A lone tyrosine, the only aromatic residue of the site, sits in a loop near a helix that mixes hydrophobic and charged side chains. This surface belongs to the target, an IRG-type G domain-containing protein from Galeoidea, and the binder is a nanobody.

Target sequence: MGSWTSSTKADSVCVAVIGPPAAGKSSLINALLGNENQKPVQNPPTKFTHPKYPNVTIWEFHSVCSMGSDMNQYDLLIIVSSVDRFAADSVRLAKECQAKGKACYFVRTKIDSDVQKFQATITSIRQLDRFLEEIASSCSDSLAQEDVQSSSIFLVCNTNTESYNFPLFRDTIEEKIRELNKYGWIWSPILYLCVCIVSHGDHFENHVKFFRAGVSDC

Starting nanobody: QVQLQESGGGLVQAGGSLRLSCAASGRTSNLQLMGWFRQAPGKEREFVAAISKTQIYKKYVDSVKGRFTISRDNSKNTVYLEMNSLKPEDTAVYYCGAGKDLSDDVDDPDLYDYWGQGTQVTVSS

Structure prediction before any mutation:
């Protein structure tokens, strides 16, 4: 009986996007989903539906405490900051999620503002790349102070989805969602169908044939 | 001192796809530039693509734009080349290169301090 209730959670992919007010969370989510014409939602917690994957839901939160008590409902965590330091409660949550094997990503927004502030000293591709590497290192150093290791900090400008790390961020998230969505779809409904086929006994081959055609059909 | 090891080459039909990998080992912390070159029989080594450490700067030779994608995983010290819509003229030995400095001339092989042994890609018509 408990596995059936847990299977309902496994039928959907829930993404949590966390960061303080004005960190660019809503614009990041809309840019990621291609919803550039959608009006901003007023106040988190806010739900967004993935236009390509109907069982994927993205939730926007200002803080960990607004997420409620059951963190296990989220399969993927995206932590957002417009400065080189991420909120301490969000970093602690990321540490817990990483220990459980859940994907956790760090996004530094508004990178165009940093580049513009120093545009007089950034006159070459080498200088730009080094400037951005220093910001990424500053973010990583801040995470390391909380004993969180991250191999990537995504430096993004939400209004320019073809620049900085936004293409890399989009591809990374989309691949992870596809992985989670495929695993969830296959695991829950097919496992239930397989149990029903085995329980029917003598008609097992006919039900297995239908199952294989539905799963292995190209 | 850095060692580069390519993998993922092989034989594929025209229109097909391959993904090349190049793993870097040794003192990799200062690799600001990684890239791919190729050499067809009887020809000089040709620039294919390059990527910076931040992965924000990328450059491609015109003949592969829209078909090839360079990417980099700094946690694995690995650069990738995803090759789609392959043509017989893409047939070559593909070499991975790595350099300590980034400049505007990333298609210049002299910027690359380290080279792999190469992996063969063959595209049949």
């Amino acid at each position: 009986m408990g596995s059936w209730t847990s299977s309902t959670k496994a039928d959907s992919v829930c993404v949590a996007v966390i960061g303080p007010p004005a960190a660019g969370k809503s614009s990041l989510i809309n840019a990621l989903l291609g919803n550039e014409n959608q009006k901003p939602v007023q106040n988190p917690p806010t739900k967004f539906t993935h236009p390509k994957y109907p069982n994927v839901t993205i939730w926007e939160f200002h803080s960990v405490c607004s997420m409620g008590s059951d963190m296990n409902q989220y399969d993927l965590l995206i932590i957002v900051s417009s400065v080189d330091r991420f909120a301490a409660d969000s970093v602690r949550l990321a540490k817990e999620c990483q220990a459980k094997g859940k994907a956790c990503y760090f996004v530094r927004t508004k990178i165009d503002s940093d580049v513009q502030k120093f545009q007089a000293t950034i006159t070459s591709i080498r200088q730009l790349d080094r400037f951005l590497e220093e910001i990424a290192s500053s973010c990583s150093d801040s995470l390391a102070q909380e004993d969180v290791q991250s191999s990537s900090i995504f430096l993004v400008c939400n209004t320019n989805t073809e620049s900085y790390n936004f293409p890399l961020f989009r591809d990374t998230i989309e691949e992870k969602i596809r992985e989670l969505n495929k695993y969830g779809w296959i695991w829950s409904p097919i496992l239930y169908l397989c149990v029903c086929i085995v329980s029917h006994g003598d008609h097992f081959e006919n039900h297995v044939k239908f199952f294989r055609a539905g799963v292995s059909d190209c | 001192q850095v060692q580069l090891q390519e993998s993922g080459g092989g034989l594929v039909q025209a229109g097909g796809s391959l993904r090349l990998s190049c793993a870097a080992s040794g003192r990799t912390s200062n690799l600001q530039l990684m890239g791919w070159f190729r050499q067809a029989p009887g020809k000089e080594r040709e620039f294919v693509a390059a990527i910076s450490k931040t992965q924000i700067y990328k450059k491609y030779v015109d003949s592969v734009k829209g078909r090839f994608t360079i990417s980099r995983d700094n946690s694995k010290n690995t650069v990738y080349l995803e090759m789609n819509s392959l043509k017989p003229e893409d047939t070559a030995v593909y070499y991975c290169g790595a350099g300590k400095d980034l400049s505007d001339d990333v298609d210049d092989p002299d910027l690359y301090d380290y080279w792999g042994q190469g992996t063969q890609v063959t595209v049949s018509s």

Residues are numbered sequentially along each chain, without an antibody scheme. At the start, the nanobody's CDR2 makes most of the contacts: S52 and T54 hydrogen-bond to target D129, K53 pairs with target E133, I56 lies against the tyrosine, target Y164, and Y57 rests on target I125. CDR3 adds D101 and L102 along the helix. All structures and outcomes here come from computation, and none has been measured in an experiment.

## Design 1: positions 32 and 57

What happens when the nanobody changes from Q to R at position 32, in CDR1, and from Y to L at position 57?

Predicted binding improves greatly, and this design becomes the running best. Q32 only grazes the target, whereas R32 forms a salt bridge with target E133, despite the like charge of target R130 nearby. L57 keeps the contact with target I125 and adds L128 and D129, although binder S52 and T54 lose their hydrogen bonds to D129. Either mutation, or both, could account for the gain.

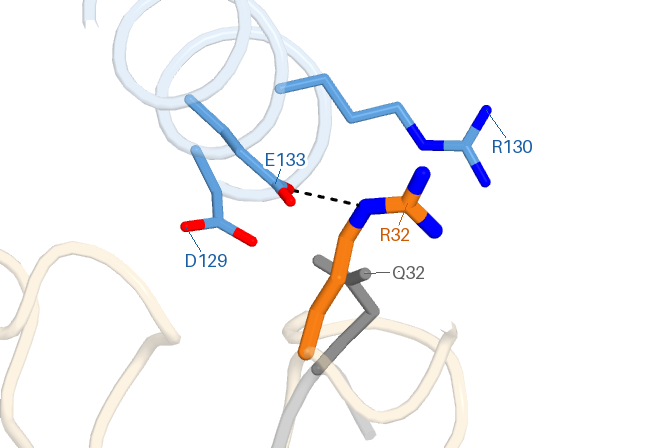
Q to R at position 32 is shown with target D129, R130 and E133, with the old side chain gray, the new one orange and target residues blue. Here and below, any dashes link polar atoms that lie close in one sampled model; some don't hold up in repeat predictions, and the text doesn't count them.

## Design 2: position 56

How does I to S at position 56 affect the complex?

Computed binding drops sharply. I56 nestles among target L132, L155, Y164 and N165, while the serine variant cannot be placed reliably on the target. A small polar side chain is probably a poor match for this largely hydrophobic patch.

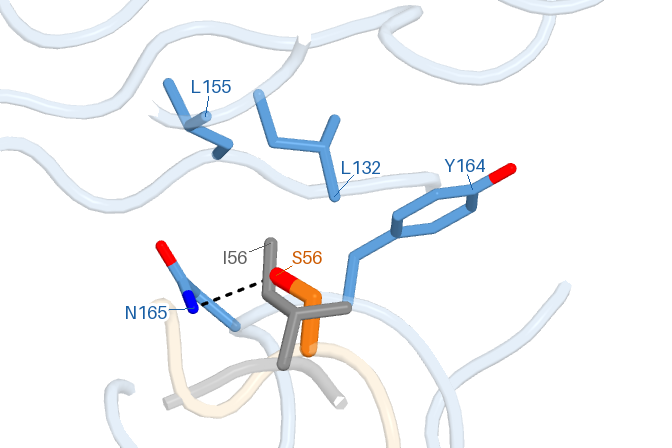
I to S at position 56 is shown with target L132, L155, Y164 and N165.

## Design 3: positions 56 and 102

What if I to S at position 56 comes with L to W at position 102?

Predicted binding is reduced relative to the running best. S56 retains only target Y164, while W102 covers target I125 as well as the D129 that leucine touches. The loss is milder than with serine alone, suggesting that the larger ring partly compensates.

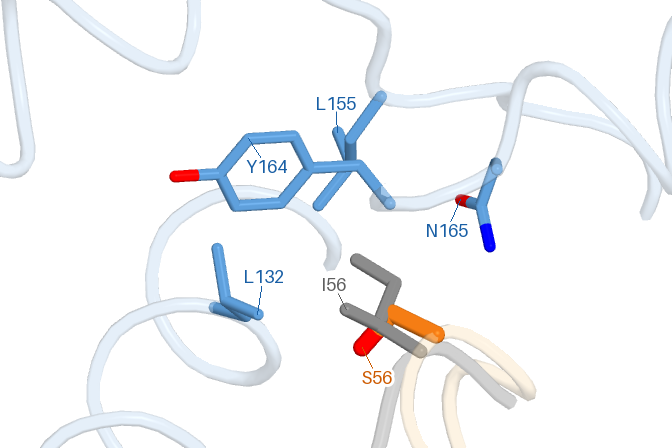
I to S at position 56 appears beside target L132, L155, Y164 and N165.

## Design 4: position 104

What does D to Y at position 104, in CDR3, do?

The modelled interaction gets weaker. The aspartate skims target I125, and the tyrosine only skims target R126, so the ring adds little packing. Binder D101 also stops resting against R126, which hints at an indirect cost within CDR3.

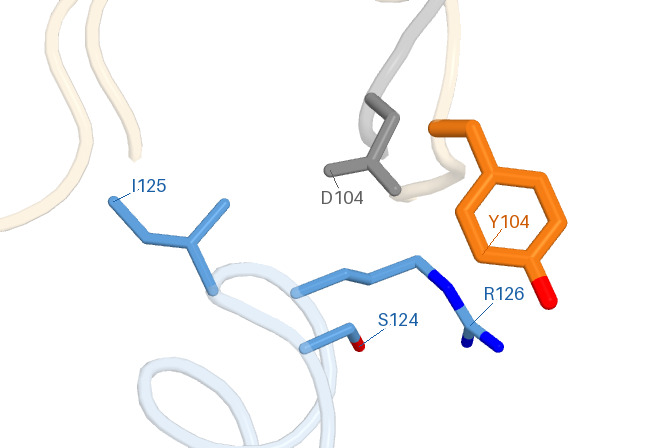
D to Y at position 104 is shown with target S124, I125 and R126.

## Design 5: position 57

How does the nanobody fare with L to A at position 57?

This mutation is predicted to impair binding severely. Leucine lies across target I125, L128 and D129, but alanine scarcely reaches I125, and neighbouring binder I56 loses target L155. The hydrogen bonds from binder S52 and T54 to target D129 return, yet apparently cannot replace the hydrophobic packing.

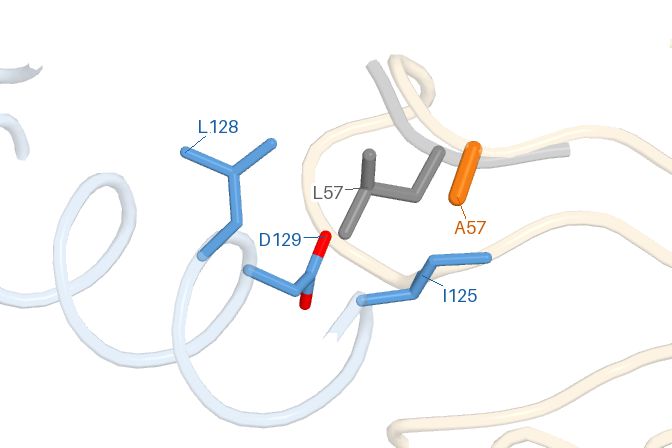
L to A at position 57 is shown with target I125, L128 and D129.

## Design 6: positions 54 and 57

What follows from T to I at position 54 together with L to R at position 57?

The predicted effect is strongly negative, and no dependable arrangement of the complex emerges. In the running best, T54 fits against target L132 and E133 and makes a backbone hydrogen bond to target N165. Isoleucine may crowd that spot, and arginine brings charge where leucine meets hydrophobic residues, but their effects cannot be separated.

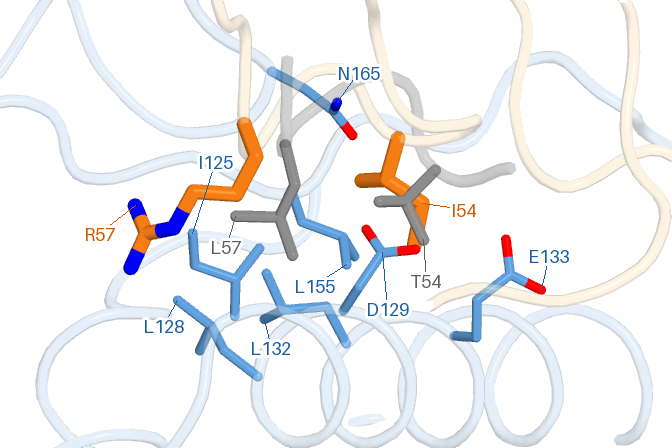
T to I at position 54 and L to R at position 57 are shown with target I125, L128, D129, L132, E133, L155 and N165.

## Design 7: position 52

What is the effect of S to Y at position 52?

Computed binding goes down steeply. Serine hardly meets target D129, whereas tyrosine presses against both I125 and D129. Binder R32 gains a salt bridge to D129 but loses its packing against target E133. The contacts do not readily explain so large a loss.

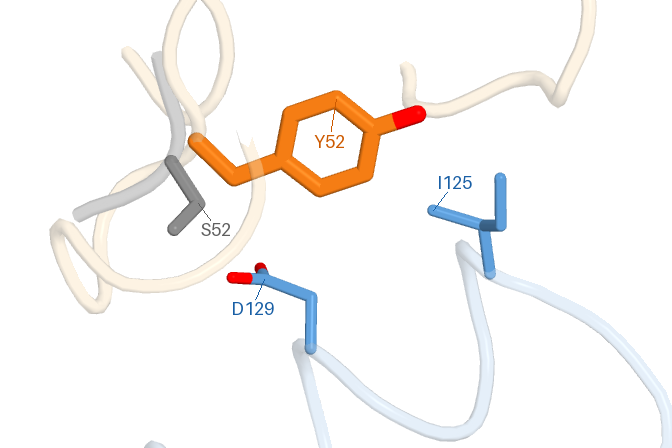
S to Y at position 52 is shown with target I125 and D129.

## Design 8: positions 32 and 52

How do R to K at position 32 and S to T at position 52 play out?

The modelled interaction gets much weaker, although both mutations are conservative. K32 keeps the salt bridge to target E133 without arginine's packing, and T52 hydrogen-bonds to target D129. Binder D101 loses both target R126 and R130, so small local changes may disturb the fit farther along the helix.

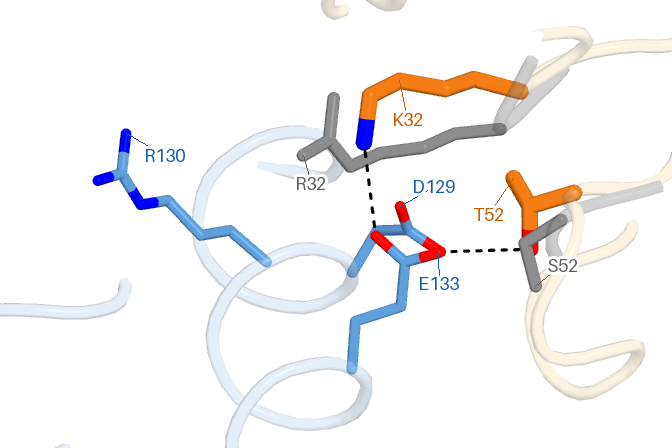
R to K at position 32 and S to T at position 52 are shown with target D129, R130 and E133.

## Design 9: positions 32 and 53

What comes of R to Q at position 32 plus K to H at position 53?

Predicted binding is greatly reduced. Q32 makes no lasting contact, and H53 offers target E133 a hydrogen bond in place of a salt bridge. The glutamate thus loses both positive partners, a plausible cause, though binder D101 also lets go of target R126 and R130.

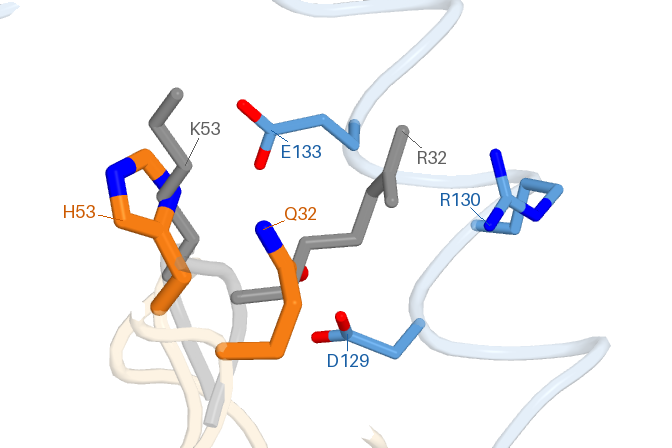
R to Q at position 32 and K to H at position 53 are shown with target D129, R130 and E133.

## Design 10: positions 53 and 100

What happens with K to R at position 53 and K to P at position 100, in CDR3?

Computed binding goes up, and both mutations join the running best. R53 packs and pairs with target E133 as lysine does, while neither residue at position 100 contacts the target steadily. Binder D104 now settles against target I125. Arginine may suit the glutamate better, or proline may shape CDR3, but the contacts do not single out either.

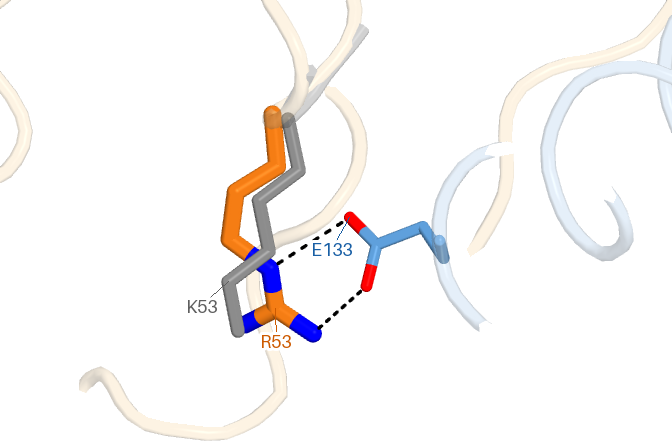
K to R at position 53 is shown with target E133.

## Design 11: positions 53 and 54

How does the complex respond to R to F at position 53 and T to P at position 54?

The pair is predicted to impair binding heavily, and the nanobody shifts on the target. F53 gives up the salt bridge to target E133, and P54 merely brushes target Y164 and N165, without the backbone hydrogen bond. Lost charge and proline's constrained backbone may both contribute.

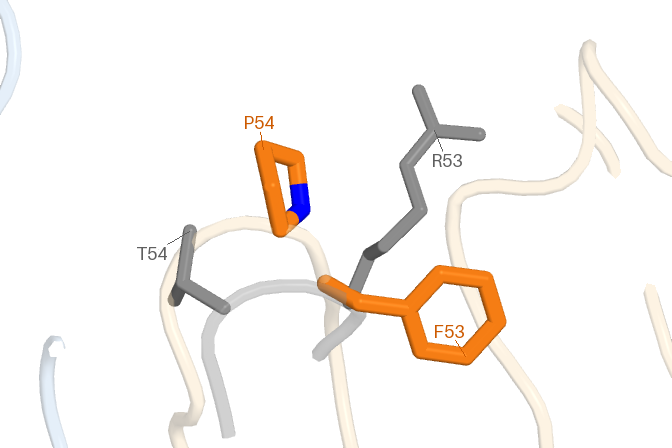
R to F at position 53 and T to P at position 54 are shown with the old binder laid onto the new pose and no target residue near enough to draw.

## Design 12: positions 56 and 104

What results from I to V at position 56 with D to Q at position 104?

Predicted binding falls far below that of the running best. Valine, one carbon smaller, keeps target L132 and Y164 but loses L155 and N165. Q104 leaves target I125 and only grazes R126. An underfilled hydrophobic patch would agree with the serine designs, though position 104 may share the blame.

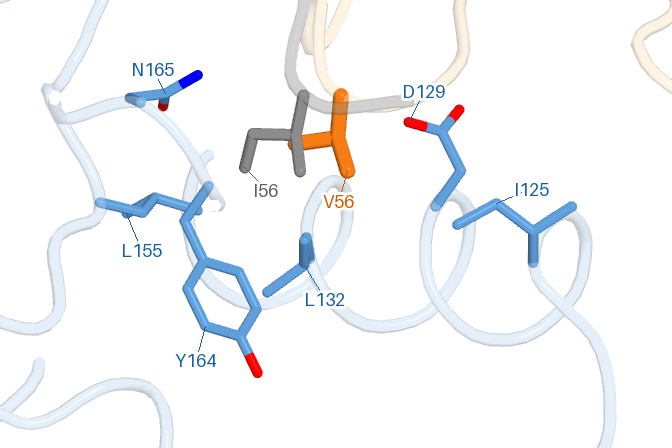
I to V at position 56 is shown with target I125, D129, L132, L155, Y164 and N165.

## Design 13: position 32

What does R to T at position 32 do?

The modelled interaction weakens markedly. Arginine lies against target R130 and E133 and pairs with the latter, while the short, neutral threonine scarcely meets target D129. Binder I56, L57 and D104 each lose a contact too. This single mutation suggests that arginine's reach and charge outweigh any repulsion from R130.

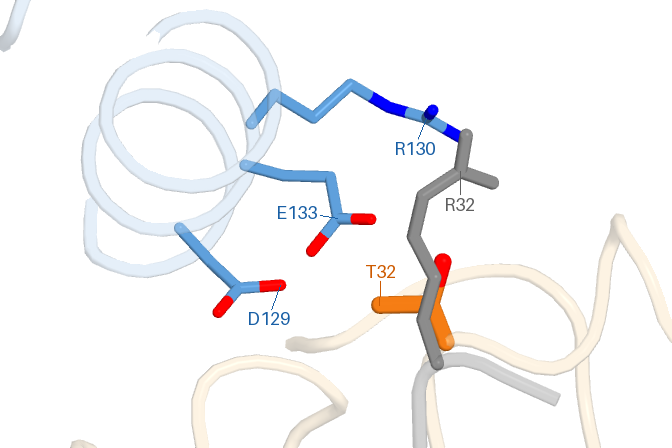
R to T at position 32 is shown with target D129, R130 and E133.

## Design 14: positions 57 and 104

How do L to R at position 57 and D to E at position 104 fare together?

The predicted effect is large and negative. R57 touches target I125 instead of L128 and D129, and binder I56 loses target L155. Since E104 preserves the aspartate's contact with I125, the arginine seems the likelier cause, although it is never tried alone.

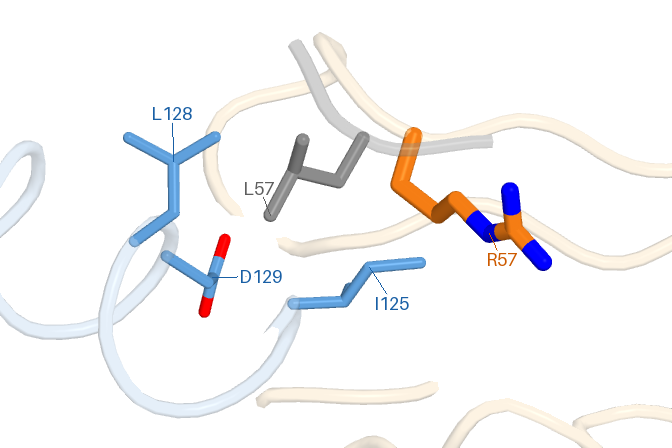
L to R at position 57 is shown with target I125, L128 and D129.

## Design 15: positions 32 and 52

What about R to L at position 32 combined with S to D at position 52?

Computed binding is much lower, and the nanobody's placement becomes uncertain. Leucine cannot replace arginine's salt bridge to target E133, and aspartate would put a negative charge near target D129, where serine is neutral. Either could destabilize the complex.

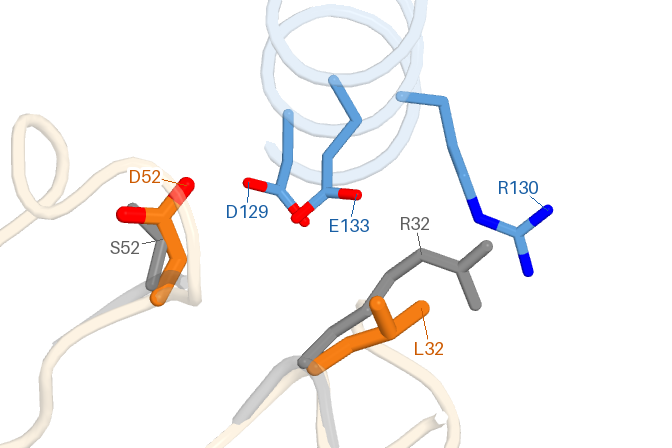
R to L at position 32 and S to D at position 52 are shown with target D129, R130 and E133, the variant laid onto the earlier design's pose.

## Design 16: position 102

What is the effect of L to F at position 102?

Predicted binding is improved, making this design the running best. Like leucine, phenylalanine rests on target I125 and D129, and its broad ring may cover them more fully, in keeping with the hint from tryptophan. Binder S103 gains a contact with target R126, while L57 loses target L128.

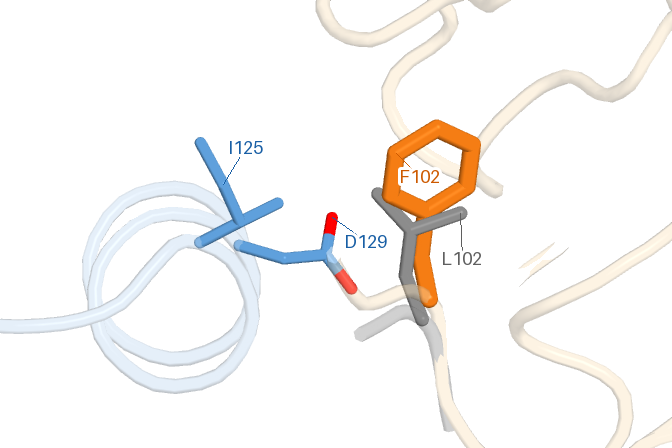
L to F at position 102 is shown with target I125 and D129.

## The final design and what the target wants

Design 16 is the best overall, with a confidently modelled interface and predicted binding far stronger than at the start. It carries the new residues R32, R53, L57, P100 and F102.

Final nanobody: QVQLQESGGGLVQAGGSLRLSCAASGRTSNLRLMGWFRQAPGKEREFVAAISRTQILKKYVDSVKGRFTISRDNSKNTVYLEMNSLKPEDTAVYYCGAGPDFSDDVDDPDLYDYWGQGTQVTVSS

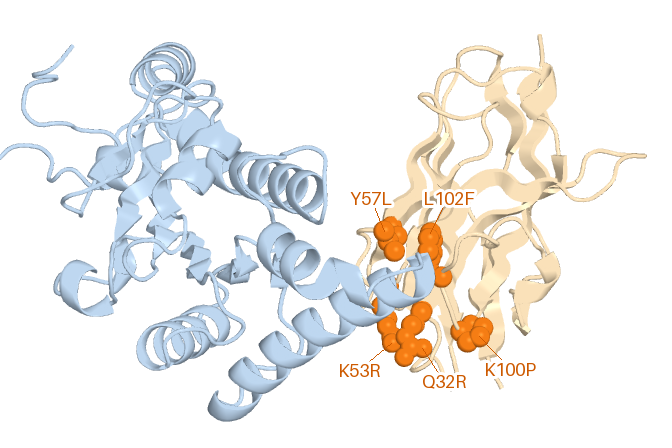
The whole final complex is shown with the target pale blue, the binder pale orange and the side chains that differ from the start as orange spheres.

The predictions favor long, positive side chains at binder positions 32 and 53, here both arginine, converging on target E133. They favor isoleucine at 56 to fill the patch of target L132, L155, Y164 and N165, leucine at 57 against the helix, and an aromatic ring at 102 over target I125 and D129. The favored design also keeps a small S52, T54 with its backbone hydrogen bond to target N165, D101 paired with target R130, and D104 beside target I125. P100 makes no steady contact, and its own contribution is unknown.

The predictions argue against shrinking positions 56 or 57, removing the positive partners of target E133, or placing tyrosine at 52 or 104. Arginine at 57, aspartate at 52 and replacements for T54 also look unfavorable, though each appears only alongside another mutation. Hydrogen bonds to target D129 recur in many designs with weaker computed binding, so they seem a poor trade for hydrophobic fit and well-placed salt bridges.